How can a helical minibinder grip a surface where aromatic side chains sit among charged ones? It must cover the rings while giving nearby polar groups suitable partners. The target that poses this problem is an NlpC/P60 domain-containing protein from Cardiobacterium.

Target sequence: MKMDIVCFVGLFGLITGCGSPVRPPLTAEASAQQALIVNAEARAQPPARQALSTLRQMVNRGEIIPGGCWDYLNAGFDRAGIPEARRQMVFSGDAKAGPYADPATFLPGDWLYYVNHSYGDIEHSGVFVDWTDYARSEGLVLSYAGEQRNEPGRYKVYDLSHVYRITRAQ

Starting binder: PMTPEEFNAYVPSSLFDFAFRLRQVAAKIRHVLAGDPDSPEGREALEYFRANYARIERERDAFKAEAERLQ

Predicted complex (target, then binder):
């Protein structure tokens, strides 16, 4: 059973007199994160909105995609109707040497390539949602750890000071 | 099958992404296998390598086949 909102017990109908199973109230932090996700999708350009929504549904369904972080995002973009031909590279630098992207240029739904300083400076990719602390370069990112972790994609805060490439849905 | 226009838009991005995935696989293996390869972390790194390397090879082969088709 998925522990979250889309567990099988959420399908009980109103005819039973109890309706859907009661979900636990969101914490203040979970509510704030949900608001960021909703607001980002509302503000996104139409193709980026489709990608964000598609990936959110994959997260909510608990999907495991073969491969790594890139493969998860690629599956979401493809399903959203955004194959590689509809992805524009809007910034390119080098993971070690830079230059690194200006945080003011990030848009909701941008596919970021960044250095993950909290995990051995290993390169990562994820989809930008919104800033959680702009002054500290901390942003909410939809990311995926890889199929071997047997965990779906998730929303997580990352240090985004070293984003070296951005691909944008068109 | 891709049109030539679609292939030309695809090539630079897919080469970057191929290199990205290879670097990520190598770095993750080094990072976690610096310890014990038989630990849960070491086993995870080996599984990550297998899952990503084989897939990347299949994509490289598909890319090469498509390039040959469009020539």
């Amino acid at each position: 059973m998925k522990m979250d909102i889309v567990c099988f017990v959420g399908l009980f109908g109103l005819i039973t007199g109890c309706g859907s199973p009661v979900r636990p109230p969101l914490t203040a932090e979970a509510s704030a994160q949900q608001a960021l996700i909703v607001n980002a999708e509302a503000r996104a350009q139409p193709p980026a909105r489709q990608a964000l929504s598609t990936l959110r549904q994959m997260v909510n369904r608990g999907e495991i995609i073969p491969g790594g972080c890139w493969d998860y995002l690629n599956a979401g973009f493809d399903r959203a109707g955004i194959p590689e031909a509809r992805r524009q590279m809007v910034f390119s630098g080098d993971a070690k040497a830079g230059p690194y992207a200006d945080p003011a240029t990030f848009l909701p739904g941008d596919w970021l390539y960044y250095v993950n300083h909290s995990y051995g400076d290993i390169e990562h990719s994820g989809v930008f949602v919104d800033w959680t602390d702009y002054a500290r370069s901390e942003g909410l990112v939809l990311s995926y750890a890889g199929e071997q972790r047997n965990e779906p994609g998730r929303y997580k805060v990352y240090d985004l000071s070293h984003v070296y490439r951005i691909t944008r849905a068109q | 099958p891709m049109t030539p226009e679609e292939f030309n838009a695809y090539v630079p991005s897919s080469l970057f992404d191929f290199a990205f995935r290879l670097r990520q696989v190598a770095a993750k293996i080094r990072h976690v296998l610096a310890g014990d390869p038989d630990s849960p972390e070491g086993r995870e790194a080996l599984e990550y390598f297998r899952a990503n390397y084989a897939r990347i090879e299949r994509e490289r082969d598909a890319f090469k086949a498509e390039a040959e088709r469009l020539q």

The binder's first helix lies across target Trp70, Tyr113 and Glu123, while its second reaches target Asp71 and Gln148. All structures and changes in binding here come from computer prediction, with no laboratory measurement. Each candidate is built from, and compared with, the best design so far, called the incumbent.

## Candidate 1

Q: Binder Pro1, in the terminal loop, has no steady target contact. What does Pro1Gln do?

A: Predicted affinity is higher, and the edit is kept. Gln1 also lacks a steady partner. Elsewhere, binder Ser13, Ser14 and Lys28 gain hydrogen bonds to target Arg165, Glu84 and the Ala145 backbone, respectively, while binder Ala51 and Asn52 lose contacts. The effect appears indirect.

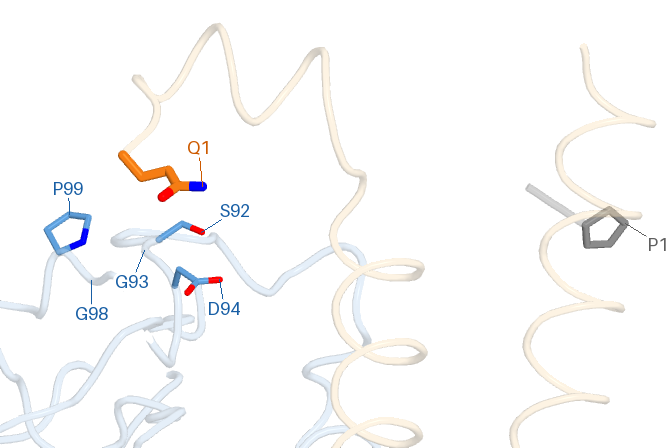
Pro1Gln with target Ser92, Asp94 and Pro99, the old binder overlaid on the new pose (old side chain gray, new orange, target residues blue). Each close-up shows one of several predicted models, with close polar atoms joined by dashes; the text follows the consensus of the predictions, so the two can differ.

## Candidate 2

Q: In the first helix, Phe7 has no steady partner and Ala27 touches target Ile122. How do Phe7Ser and Ala27Leu fare together?

A: The pair underperforms in silico. Leu27 still meets Ile122, but binder Ser14 and Lys28 lose their hydrogen bonds. Either edit could be responsible.

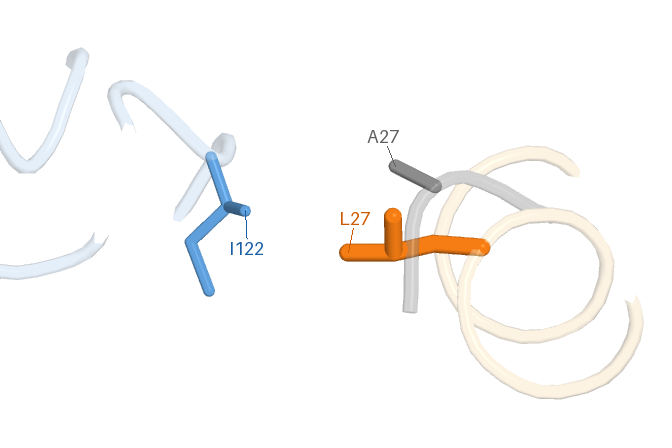
Ala27Leu with target Ile122.

## Candidate 3

Q: Binder Arg21, in the first helix, rests against target Trp70 and forms a salt bridge with Asp71. What follows from Arg21Val?

A: Predicted affinity is far lower. Valine still touches Trp70 but loses the salt bridge. It is also nonpolar and branched near the backbone, which may suit neither the neighbouring acid nor the helix.

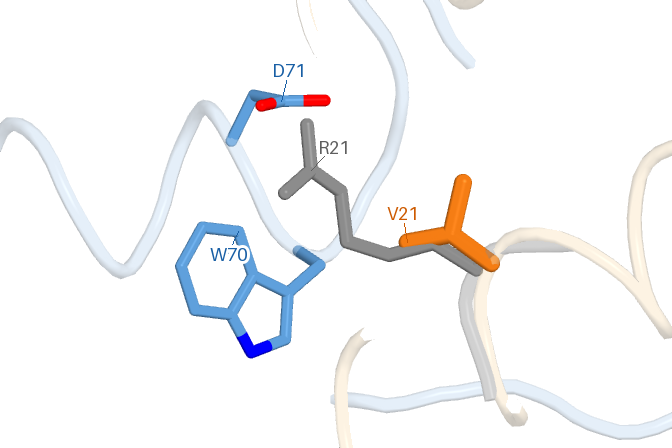
Arg21Val with target Trp70 and Asp71.

## Candidate 4

Q: Binder Gln1 has no steady contact, whereas first-helix Phe16 lies against target Tyr113, Tyr164 and Arg165. What about Gln1His with Phe16Asp?

A: This is expected to be a weaker binder. His1 finds no partner, and Asp16 only grazes target Met89 and Arg165. Lost aromatic packing is the likely cause, though the edits are not separated.

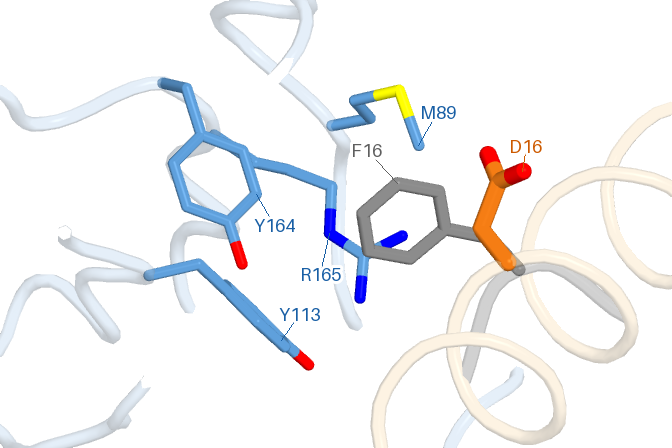
Phe16Asp with target Met89, Tyr113, Tyr164 and Arg165.

## Candidate 5

Q: Binder Ser13, in the first helix, hydrogen-bonds to target Arg165. How does Ser13Trp compare?

A: Predicted affinity is about the same, so the incumbent stays. Tryptophan trades the hydrogen bond for contact with target Arg87, Gln88 and Met89, perhaps an even exchange.

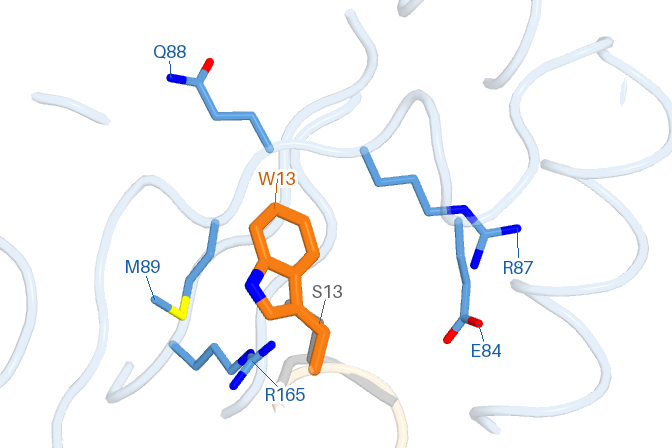
Ser13Trp with target Arg87, Gln88, Met89 and Arg165.

## Candidate 6

Q: On the binder's second helix, Glu41 has no steady contact and Arg55 forms a salt bridge with target Asp71. What do Glu41Ala and Arg55Tyr do?

A: Together they underperform severely in silico, and the binder cannot be placed reliably. Removing a positive charge near Asp71 may matter, but neither edit is tested alone.

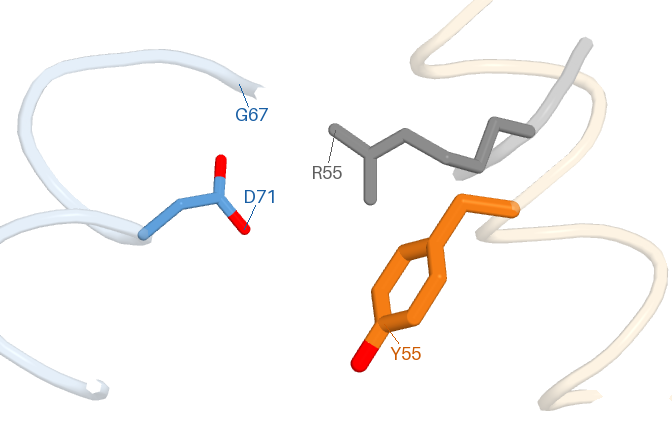
Arg55Tyr with target Gly67 and Asp71.

## Candidate 7

Q: Binder Phe7 makes no lasting contact with the target. What happens with Phe7Ile?

A: Predicted affinity is lower. Ile7 makes none either, so contacts do not explain the result. The ring may support the binder's own fold, which would also fit candidate 2.

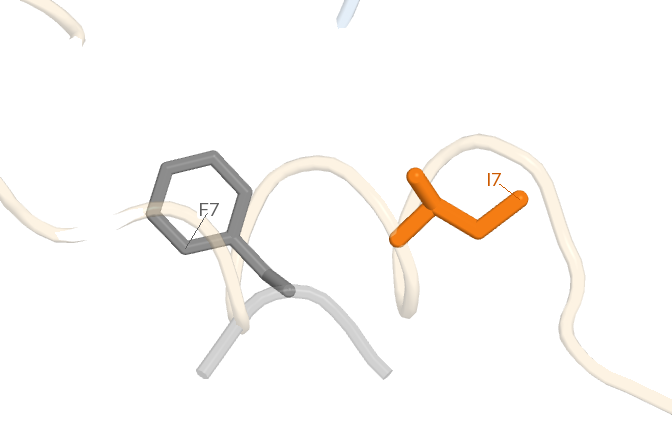
Phe7Ile, the old binder overlaid on the new pose, with no target residue close enough to draw.

## Candidate 8

Q: First-helix Phe20 nestles among target Cys69, Trp70, Tyr113, Glu123, His124 and Ser125. How does Phe20Ser fare?

A: A much weaker binder is expected, and no dependable pose emerges. Small, polar serine probably leaves this partly aromatic pocket unfilled.

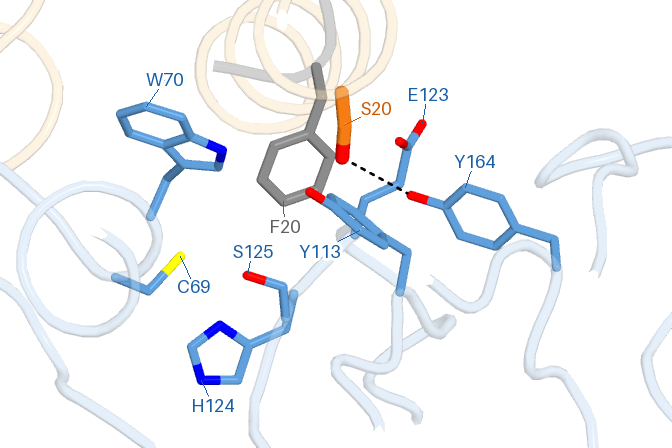
Phe20Ser with target Cys69, Trp70, Tyr113 and His124.

## Candidate 9

Q: First-helix Asp17 hydrogen-bonds to target Trp70 and Tyr113, close to the like charge of Glu84. What does Asp17Glu do?

A: Predicted affinity is much lower. Glu17 touches both rings and keeps the Tyr113 bond, but loses the bond to Trp70. The pose shifts, and binder Ser13 and Ser14 lose their hydrogen bonds too. With charge unchanged, the extra methylene probably misplaces the carboxylate.

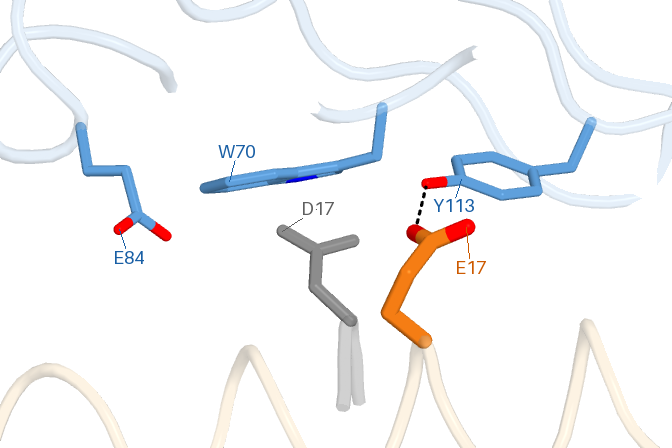
Asp17Glu with target Trp70, Glu84 and Tyr113.

## Candidate 10

Q: Binder Phe49, on the second helix, has no steady target partner. What follows from Phe49His?

A: It outperforms the incumbent by a wide margin in silico and replaces it. His49 brushes target Gln148, and binder Tyr48 gains a hydrogen bond to target Glu147, although binder Ser13 loses its bond. A smaller, polar ring may suit this polar patch, but these modest changes only partly explain the gain.

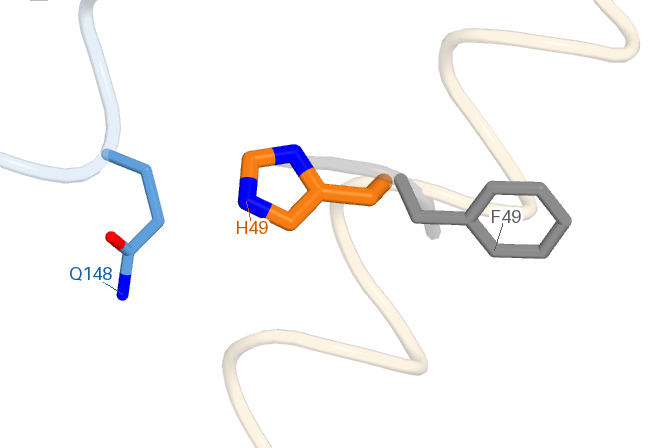
Phe49His with target Gln148.

## Candidate 11

Q: Binder Phe20 still occupies the pocket lined by target Trp70, Tyr113 and their neighbours. What about Phe20Met?

A: The candidate underperforms in silico. Methionine reaches target Trp70, Tyr113 and Glu123 but misses Cys69, His124 and Ser125. A flexible hydrophobic chain seems to fill the space less well than a flat ring.

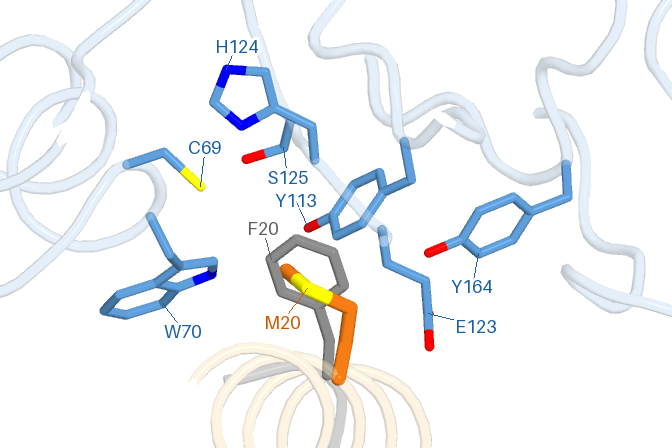
Phe20Met with target Trp70, Tyr113, Glu123 and His124.

## Candidate 12

Q: Binder Phe16 touches target Tyr113, Tyr164 and Arg165, while binder Arg21 engages target Trp70 and Asp71. How do Phe16Asp and Arg21Ala fare?

A: Predicted affinity is far lower, and the binder's placement is uncertain. Shortening both side chains probably strips too much packing from the site, though their shares are unknown.

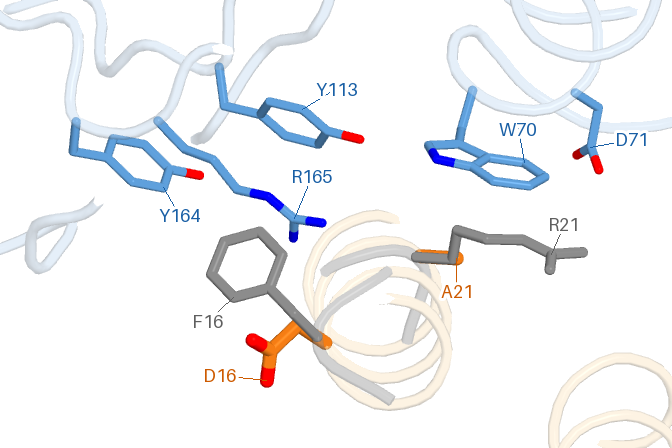
Phe16Asp and Arg21Ala with target Trp70, Asp71, Tyr113, Tyr164 and Arg165.

## Candidate 13

Q: Binder Arg21 leans on target Trp70 and pairs with Asp71. What does Arg21Gln do?

A: It roughly matches the incumbent in silico and is not adopted. Glutamine keeps the Trp70 contact without the salt bridge, so the bridge looks dispensable in this design. Valine's earlier penalty may therefore reflect its shape or lack of polarity.

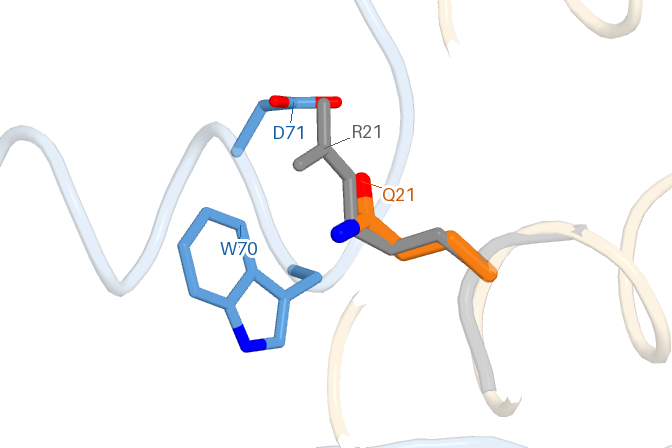
Arg21Gln with target Trp70 and Asp71.

## Candidate 14

Q: Second-helix Tyr48 lies against target Glu147 and Gln148, hydrogen-bonding to the former. How does Tyr48Lys compare?

A: Predicted affinity is essentially unchanged, and tyrosine stays. Lysine touches the same residues and forms a salt bridge with Glu147, which plausibly replaces the hydrogen bond.

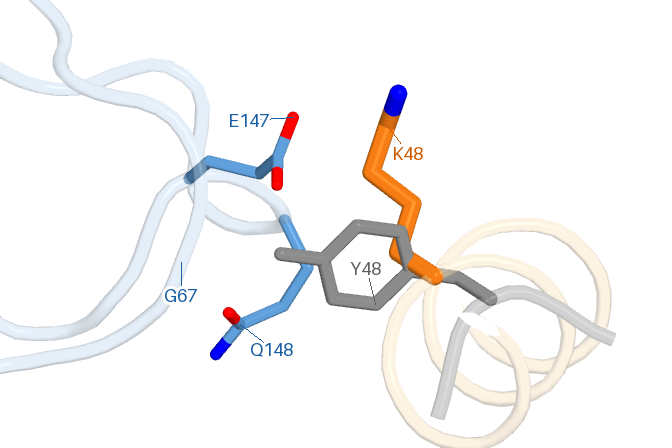
Tyr48Lys with target Gly67, Glu147 and Gln148.

## Candidate 15

Q: In the binder's first helix, Pro12 has no steady contact and Gln24 hydrogen-bonds to the backbone of target Glu123. What about Pro12Ala with Gln24Met?

A: This is expected to be a stronger binder, and both edits carry forward. Ala12 has no partner, Met24 settles against target Glu123 and His124, and binder Tyr10 gains contact with target Ala85. Better packing, a more regular helix without proline, or both could account for it.

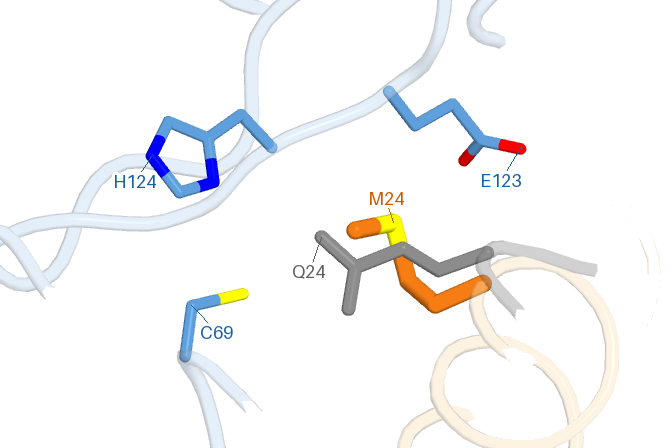
Gln24Met with target Cys69, Glu123 and His124.

## Candidate 16

Q: Binder Phe20 spans the pocket from target Trp70 and Tyr113 to His124. What happens with Phe20His?

A: Predicted affinity is lower. Histidine retains only Trp70 and Tyr113 as partners. Although aromatic, it is probably too small or too polar here.

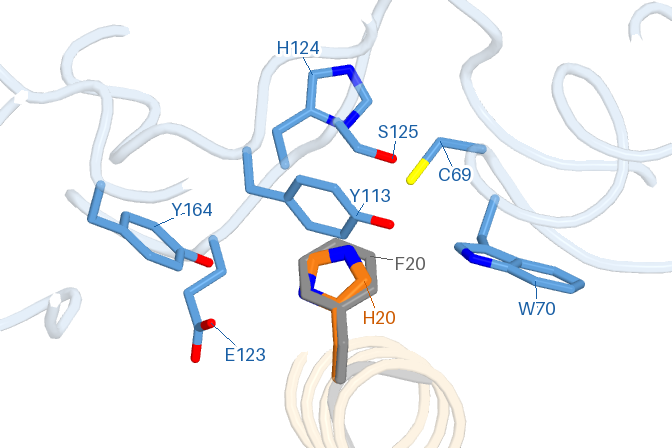
Phe20His with target Trp70, Tyr113 and His124.

## Candidate 17

Q: With binder Phe20 in that same pocket, how does Phe20Val fare?

A: It underperforms in silico. Valine reaches only target Tyr113, and binder Asp17 loses its hydrogen bond to target Trp70. New salt bridges elsewhere apparently cannot make up for an underfilled pocket.

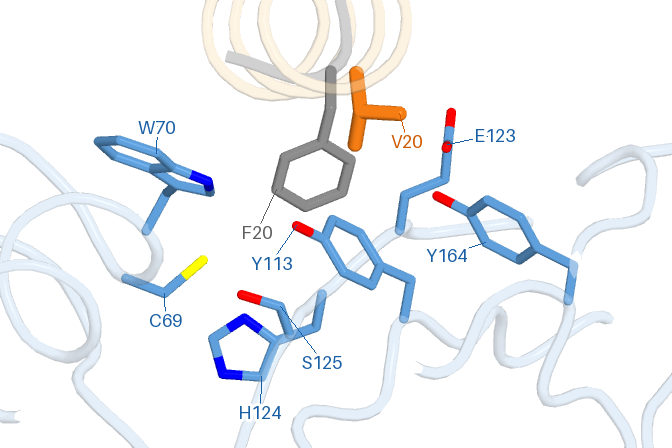
Phe20Val with target Cys69, Trp70 and Tyr113.

## What this target wants

The best design is candidate 15, which carries Pro1Gln, Pro12Ala, Gln24Met and Phe49His. Its predicted affinity is far higher than that of the starting binder, and its interface is modelled with confidence.

Final binder: QMTPEEFNAYVASSLFDFAFRLRMVAAKIRHVLAGDPDSPEGREALEYHRANYARIERERDAFKAEAERLQ

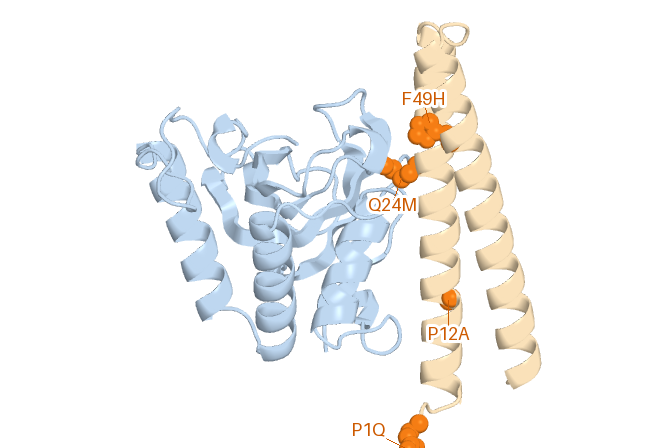
The final complex, with the target pale blue, the binder pale orange and side chains that differ from the start as orange spheres.

The predictions favor a first helix with aromatic packing and a precisely placed acid. Binder position 20 prefers phenylalanine to serine, valine, methionine or histidine. Position 17 prefers aspartate, which bonds to both target Trp70 and Tyr113, over the longer glutamate. Phe16 seems worth keeping against target Tyr113 and Tyr164, although it is only changed alongside other edits. Position 21 accepts arginine or glutamine beside target Trp70, and methionine fits at 24.

On the second helix, the predictions favor polar partners for target Glu147 and Gln148: tyrosine or lysine at binder position 48, and histidine at 49, which hydrogen-bonds to Gln148 in the final model. They argue against valine at 21, aspartate at 16, the combination of Glu41Ala and Arg55Tyr, and treating Phe7 as expendable simply because it lacks a target contact.